Engineer: The target is the tail terminator from Streptomyces.

Target sequence: MTAYLLPDSEAIVIEAVGVYLDKEFGVKPTIRVAMPNDWYDLFPLVMIRKSSGTARDSNHLDAGVFTVHAFHNSRREASLLARQVRASLKAACTERFRSKSEPGNPGLSHFKEVTGPLYSPGDTQLNHPDVHRFVASYIVHSHR

Starting minibinder: SGERARALRALTQEAAREVRQKAGSLDDLADIVQKWQPIFEARGFTDDFPPVVFELIEAFDNR

In silico complex, binder last:
């Protein structure tokens, strides 16, 4: 096979985080890849976006940087949510999570922290005093 | 504009230069970001560091 289509790594990561948040912590936040129009009404909210699209050291792997935004109505709850997402994503990678929703059941394998959760309330989308956000970035590998 | 903004920009540019010169992989990028985080914090830029991380990722993508 001379052409190879790497799987949708954002979709796999979103699915893994949802599964592991529920399994490990019994929590089911709204999880999105972009800020929805009614985002205030969706807290607890996790927004995960691939922030680097270049995999320089892989032949058959998609290595990406994923930025996690954890939103809640208090700083303490946003911090907890962010730490639960970190733990969930790390566990999914360690346990070699396989997607049930993506064709070919692609998996996750590598986890490396770029930064842990940092309080970042100053996003241009955060104009309300009861909105709190933590931001973190992680390297995750995905493969078929 | 102000002295603080110039200091932050200069520190960010120094970190970005290290990324462009030394990061051969995403794991190298992560190690460099982790090296620089306490340097930014020590200079009083703790709350400014999350946007800096995005600039360092861009520096990696553009090297």
């Amino acid at each position: 096979m001379t052409a190879y289509l790497l799987p949708d790594s954002e979709a796999i990561v979103i699915e893994a985080v949802g599964v592991y948040l529920d399994k490990e912590f019994g929590v089911k936040p709204t999880i999105r890849v972009a800020m929805p129009n009614d985002w205030y009404d969706l807290f607890p909210l996790v927004m995960i976006r691939k922030s680097s699209g270049t995999a320089r050291d892989s032949n058959h792997l998609d290595a990406g940087v994923f930025t996690v935004h954890a939103f809640h109505n208090s700083r303490r709850e946003a911090s907890l949510l962010a730490r639960q997402v970190r733990a969930s994503l790390k566990a999914a990678c360690t346990e070699r999570f396989r997607s049930k929703s993506e064709p070919g059941n692609p998996g996750l394998s590598h986890f490396k922290e770029v930064t842990g959760p940092l309080y970042s309330p100053g996003d241009t989308q955060l104009n309300h005093p009861d909105v709190h956000r933590f931001v973190a970035s992680y390297i995750v590998h995905s493969h078929r | 504009s102000g002295e603080r903004a110039r200091a932050l920009r200069a520190l960010t540019q120094e970190a970005a230069r290290e990324v462009r010169q030394k990061a051969g992989s995403l794991d190298d990028l992560a190690d460099i970001v982790q090296k620089w985080q306490p340097i930014f914090e020590a200079r009083g830029f703790t709350d400014d560091f999350p946007p800096v991380v995005f600039e360092l990722i861009e520096a990696f993508d553009n090297r």

Analyst: None of these binders has been made or tested, so every structure and outcome is a prediction.

Engineer: The first round changes the binder's Ala30 to Trp and Asp31 to Glu. Which is predicted to bind more tightly, this variant or the starting design?

Analyst: The starting design, by a wide margin. Its Ala30, on helix 2, rests against the target's Lys112 and Val114, and its Asp31 forms a salt bridge with that lysine. The variant cannot be placed reliably on the target. Tryptophan may be too bulky for the space alanine occupies, though the two substitutions cannot be judged separately.

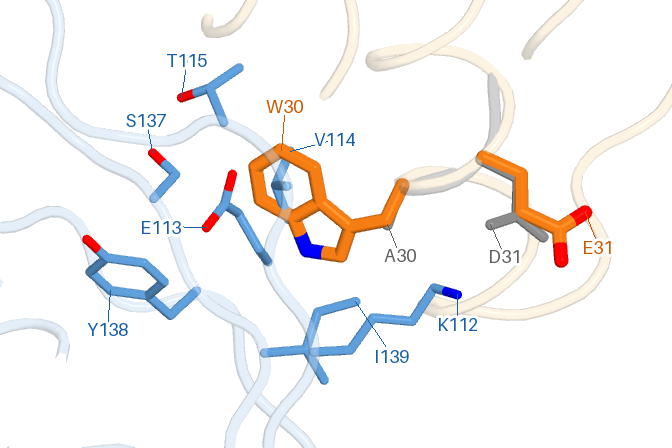
Ala30 to Trp and Asp31 to Glu are overlaid on the earlier pose, with old side chains gray, new ones orange, and target residues, including Lys112 and Val114, blue. Each close-up shows one of several predicted models, with close polar atoms joined by dashes; the text counts only contacts that most of the models share.

Engineer: Would Leu26 to Gly with Pro50 to Leu strengthen the binder's grip?

Analyst: No, the predicted grip is far weaker. The binder's Leu26 sits on the target's Ala63, Gly64, Val65 and Ile139, while its Pro50, on helix 3, meets the target's Leu118 and Ser120. Again no dependable binding arrangement emerges. Glycine would leave a hydrophobic patch uncovered, and leucine might crowd the proline's site, so either could be responsible.

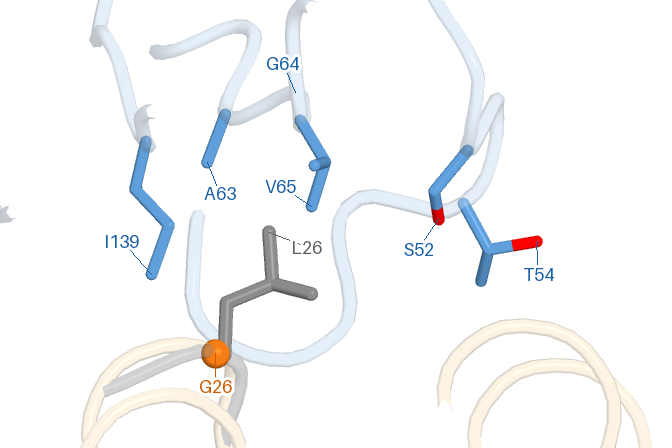
Leu26 to Gly is overlaid on the earlier pose beside the target's Ala63, Gly64, Val65 and Ile139.

Engineer: Is binding enhanced by Phe49 to Leu and Val53 to Met?

Analyst: No, it is predicted to diminish. Both lie on helix 3. Leucine settles against the target's Leu118, which phenylalanine only grazes, and methionine meets the target's Thr115 just as valine does. These contacts don't explain the loss.

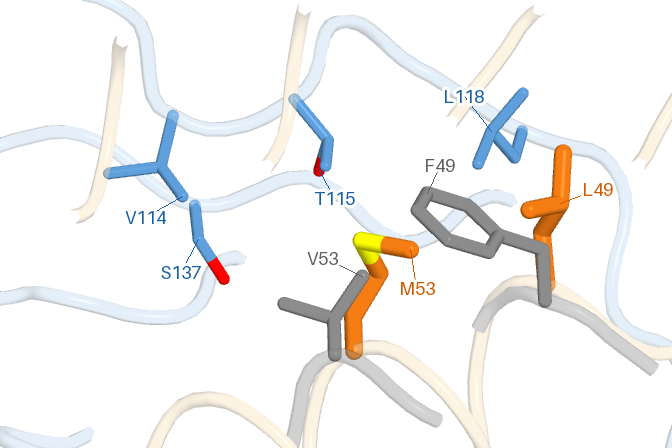
Phe49 to Leu and Val53 to Met are shown with the target's Val114, Thr115 and Leu118.

Engineer: Compare a variant carrying Leu26 to Val and Phe54 to Tyr with the starting design. Which holds on more tightly?

Analyst: The starting design is expected to. Valine keeps the target's Val65 and Ile139 but no longer reaches its Ala63 and Gly64. Tyrosine, on helix 3, preserves phenylalanine's contact with the target's Thr67 and adds a hydrogen bond to its His69. The shorter reach at position 26 may outweigh that bond, but tyrosine could carry its own cost.

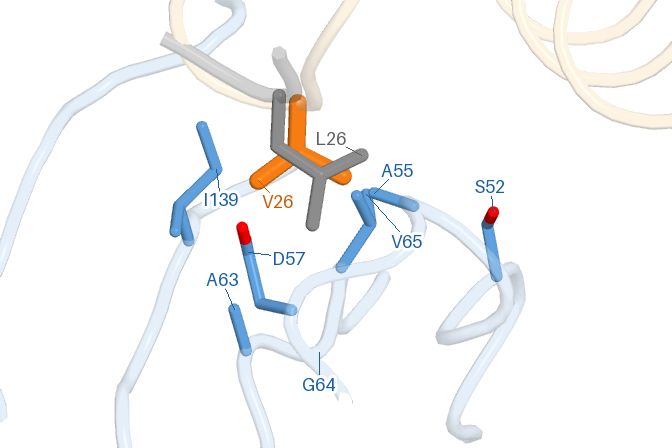
Leu26 to Val is shown with the target's Ala63, Gly64, Val65 and Ile139.

Engineer: Would Asp47 to Glu with Pro51 to Gly tighten the grip?

Analyst: Yes, predicted binding strengthens, and this variant becomes the current lead. Neither original helix 3 residue has a lasting contact with the target. The longer glutamate brushes the target's loop at Tyr119, Ser120 and Pro121, while glycine stays out of contact. Elsewhere, the binder's Gln37 gains a hydrogen bond to the target's Thr115, and its Phe49 and Pro50 gain packing against the target's Leu118 and Val135, respectively. Removing a proline may let the helix settle differently, but neither substitution can take sole credit.

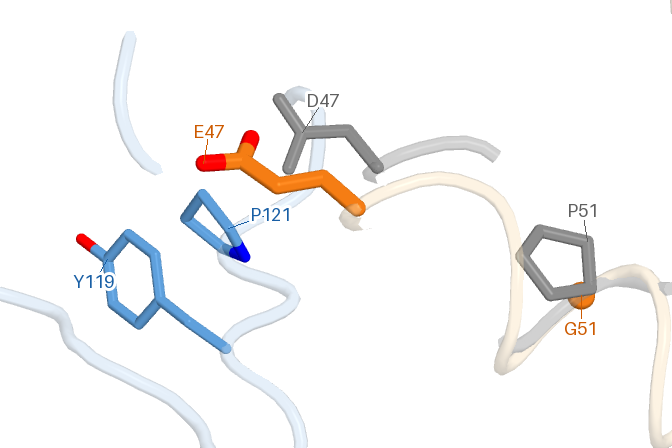
Asp47 to Glu and Pro51 to Gly are shown with the target's Tyr119 and Pro121.

Engineer: Do Ala30 to Gln and Phe60 to Val enhance the current lead's binding?

Analyst: No, computed binding falls sharply. The binder's Ala30 nestles against the target's Lys112 and Val114, whereas its Phe60, late in helix 3, only skims the target's Ala55. The variant's placement is too uncertain to describe new contacts. As with tryptophan, this suggests little room at position 30, although both enlargements come with a second substitution.

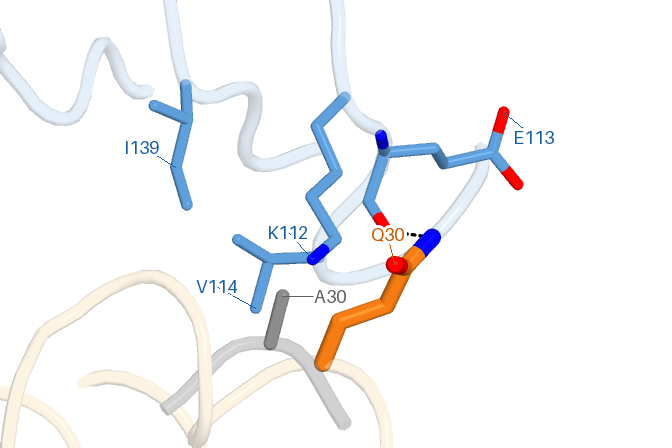
Ala30 to Gln is shown with the target's Lys112, Glu113, Val114 and Ile139.

Engineer: Which binds more tightly, the current lead or a variant with Gln34 to Lys and Ile57 to Ser?

Analyst: The predictions strongly favor the current lead. Its Gln34, on helix 2, hydrogen-bonds to the backbone of the target's Glu113, while lysine finds no stable partner. Its Ile57, on helix 3, leans on the target's Ser51, while the smaller serine only grazes the target's Ser51, Ser52 and Val65. The binder's Asp27 also loses the target's His110 and Lys112, and its Gln37 loses its hydrogen bond. New contacts from the binder's Glu47 and Phe49 apparently cannot compensate.

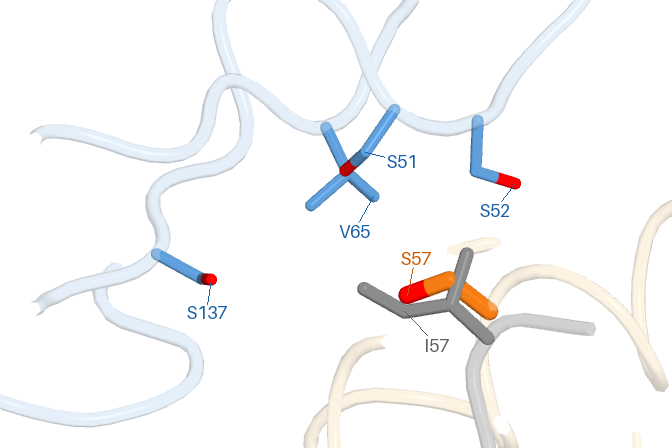
Ile57 to Ser is shown with the target's Ser51, Ser52, Val65 and Ser137.

Engineer: Would Phe60 to Asp alone strengthen the hold?

Analyst: No, the modelled hold weakens. A glancing contact with the target's Ala55 gives way to a salt bridge with its Arg56, so the contacts alone don't account for this. An exposed ion pair often gains little because water already solvates both charges, and aspartate is a poor helix former. Either might matter here.

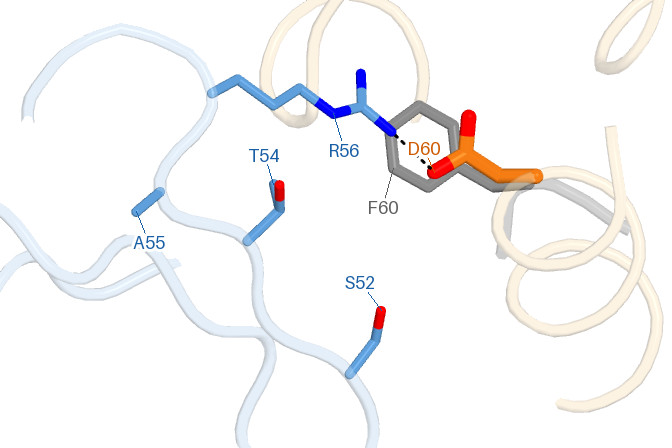
Phe60 to Asp is shown with the target's Ala55 and Arg56.

Engineer: Is binding enhanced by Gln37 to Arg with Phe49 to Tyr?

Analyst: No, it is expected to diminish. Arginine, on helix 2, keeps glutamine's hydrogen bond to the target's Thr115 and also lies against its Leu118. Tyrosine meets that leucine just as phenylalanine does. The contacts offer no clear cause, though an added charge or hydroxyl might be unwelcome beside a hydrophobic side chain.

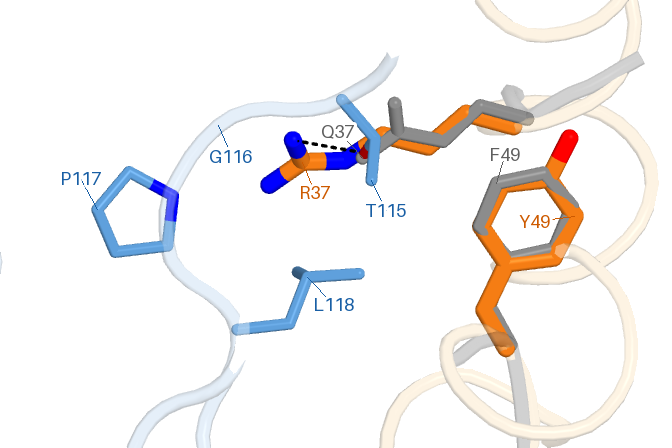
Gln37 to Arg and Phe49 to Tyr are shown with the target's Thr115, Gly116, Pro117 and Leu118.

Engineer: Compare Gln37 to Leu, on its own, with the current lead. Which is the tighter binder?

Analyst: The leucine variant is predicted to be, and it becomes the current lead. It gives up the hydrogen bond to the target's Thr115 for a light touch on its Leu118, and the binder's Glu47 gains a backbone hydrogen bond to the target's Ser120. With so little direct contact, the benefit may be indirect: leucine favors helices and might help seat the neighboring residues.

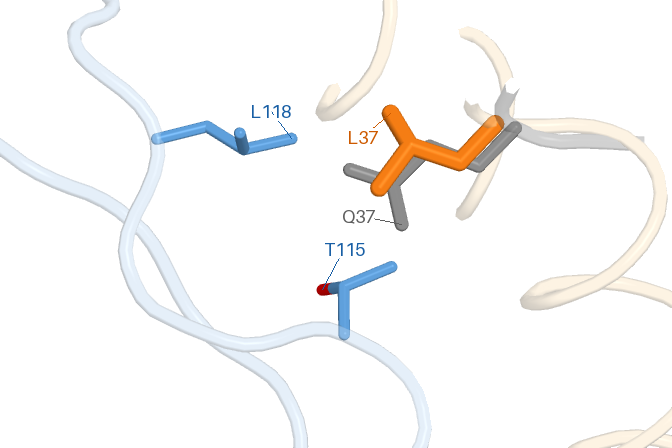
Gln37 to Leu is shown with the target's Thr115 and Leu118.

Engineer: Would Leu29 to Phe strengthen the grip?

Analyst: No, predicted binding stays roughly where it is, so the substitution is not kept. The binder's Leu29, on helix 2, has no consistent contact with the target. Phenylalanine reaches the target's Val114, but the binder's Leu26 loses touch with the target's Val65. One hydrophobic contact may simply offset the other.

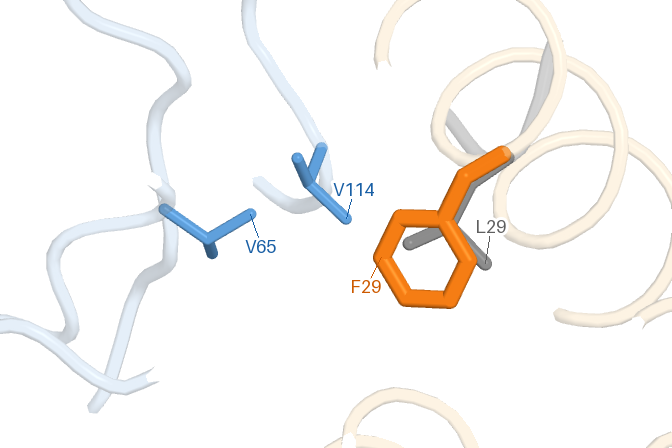
Leu29 to Phe is shown with the target's Val65 and Val114.

Engineer: Is binding enhanced by Gly2 to Ser?

Analyst: No, it is essentially unaltered in the prediction, and the current lead stands. This position is at the start of helix 1, where neither glycine nor serine engages the target.

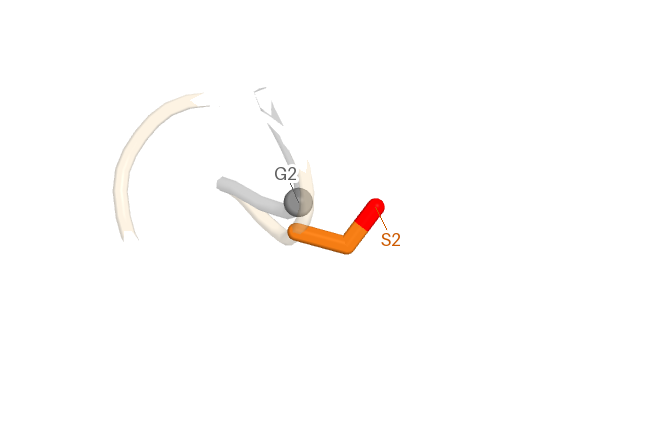
Gly2 to Ser is shown, with no target residue near enough to draw.

Engineer: Between a Gln21 to Glu variant and the current lead, which binds more tightly?

Analyst: Neither; their computed binding looks equivalent, so glutamine stays. This helix 1 position has no lasting contact with the target, whether neutral or charged. The binder's Phe54 does slip off the target's Thr67, at no evident cost.

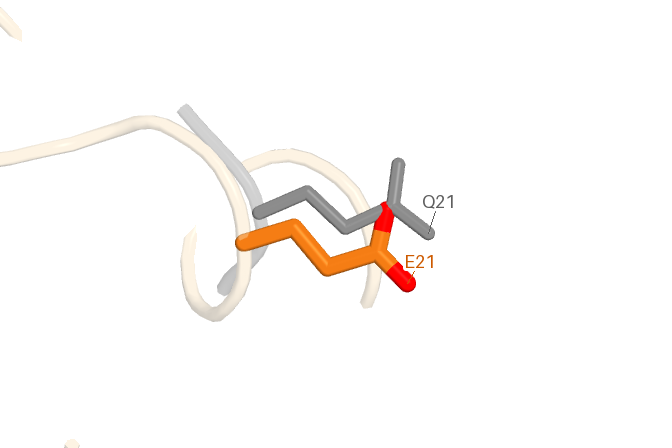
Gln21 to Glu is shown, with no target residue close enough to include.

Engineer: Would Ala7 to Glu with Leu37 to Gln improve the hold?

Analyst: No, the predicted hold weakens. Position 7, on helix 1, stays off the interface with either side chain. At position 37, leucine's light contact with the target's Leu118 becomes glutamine's light contact with its Thr115 and Leu118, without the earlier hydrogen bond. The binder's Pro50 also loses the target's Ser120. This agrees with the round that isolates leucine's advantage, though Ala7 to Glu may contribute.

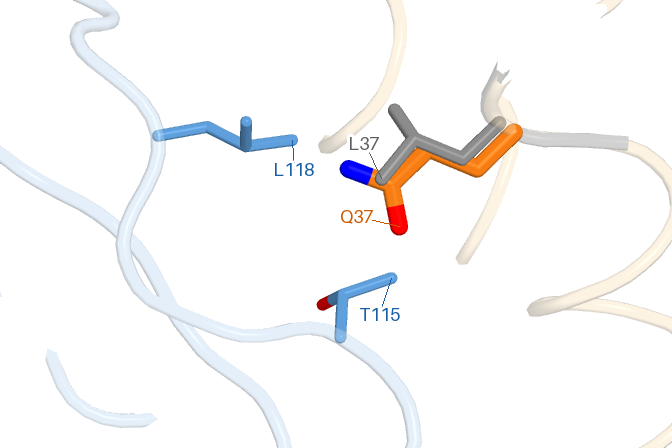
Leu37 to Gln is shown with the target's Thr115 and Leu118.

Engineer: Is binding enhanced by Gly24 to Asp with Phe54 to Glu?

Analyst: Yes, it is predicted to be, and both pass into the current lead. Position 24, in the loop before helix 2, makes no sustained contact before or after. At position 54, a ring resting on the target's Thr67 becomes a glutamate that hydrogen-bonds to the target's Ser51 and Thr67. A carboxylate is a natural partner for those hydroxyl-bearing residues, which makes this a plausible source of the gain, but the loop substitution may also help.

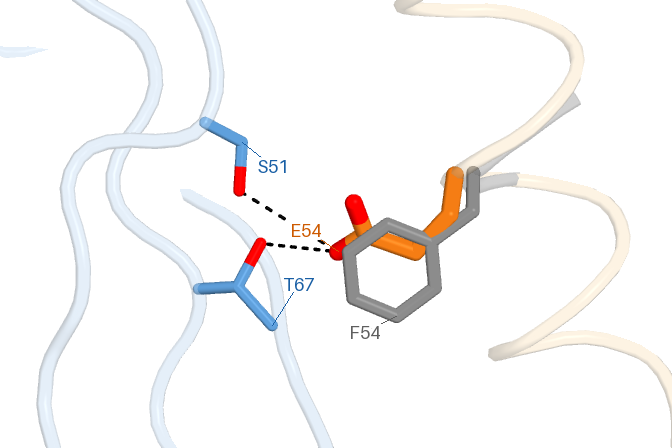
Phe54 to Glu is shown with the target's Ser51 and Thr67.

Engineer: Compare a variant carrying Leu26 to Phe and Glu54 to Asp with the current lead. Which binds more tightly?

Analyst: The current lead, by a large predicted margin. Phenylalanine keeps leucine's partners and spreads onto the target's Ser52, Gly53 and Thr54. Aspartate gives up the hydrogen bonds to the target's Ser51 and Thr67 and forms a salt bridge with its Arg49. The shorter acid may be unable to span the hydroxyls, or the ring may crowd its patch. Either way, touching more of the target does not guarantee a better fit.

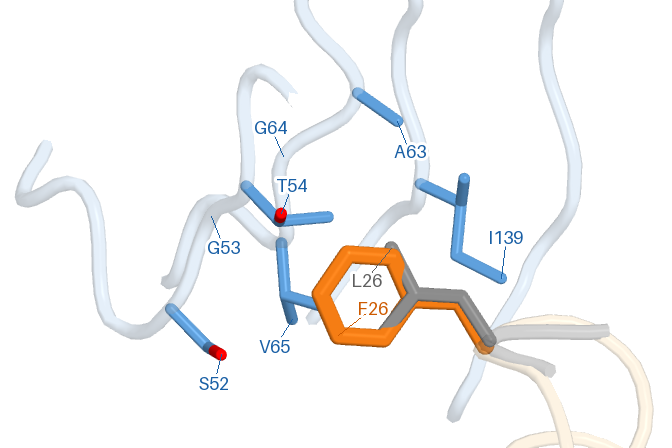
Leu26 to Phe is shown with target residues including Ser52, Thr54, Val65 and Ile139.

Engineer: Which design is best overall?

Analyst: The one carrying Gly24 to Asp, Gln37 to Leu, Asp47 to Glu, Pro51 to Gly and Phe54 to Glu. It is predicted to bind far better than the starting design, and its interface is modelled with confidence.

Final sequence: SGERARALRALTQEAAREVRQKADSLDDLADIVQKWLPIFEARGFTEDFPGVVEELIEAFDNR

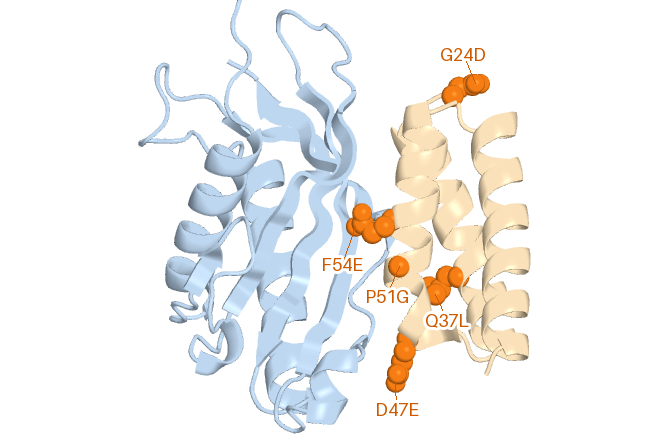
The whole final complex is shown with the target pale blue, the binder pale orange, and side chains that differ from the start as orange spheres.

Engineer: So what does this target want from a binder?

Analyst: The predictions favor helices 2 and 3 lying across the target's strands and its loop from Leu118 to Pro121. On helix 2, they favor a medium-sized hydrophobic residue, leucine, at position 26 over the target's Ala63, Gly64, Val65 and Ile139. The binder's small Ala30 and its Val33 cover the target's Val114, its Asp31 pairs with the target's Lys112, and its Gln34 bonds to the backbone of the target's Glu113. At position 37, leucine is preferred to glutamine.

On helix 3, they favor the binder's Glu47 against the target loop, accompanied by Gly51, with nonpolar Phe49 and Pro50 on the target's Leu118. Farther along, the binder's Glu54 bridges the target's Ser51 and Thr67, its hydrophobic Ile57 covers the target's Ser51, Ser52 and Val65, and its Asp61 hydrogen-bonds to the target's Ser52.

They disfavor shrinking or enlarging the binder's Leu26, enlarging its Ala30, shortening its Glu54 or Ile57, and putting lysine at position 34, though each warning comes from paired substitutions. Aspartate at position 60 is disfavored on its own, despite its salt bridge. Overall, the predictions appear to reward side chains sized to their sites more than added bulk or extra charge pairs.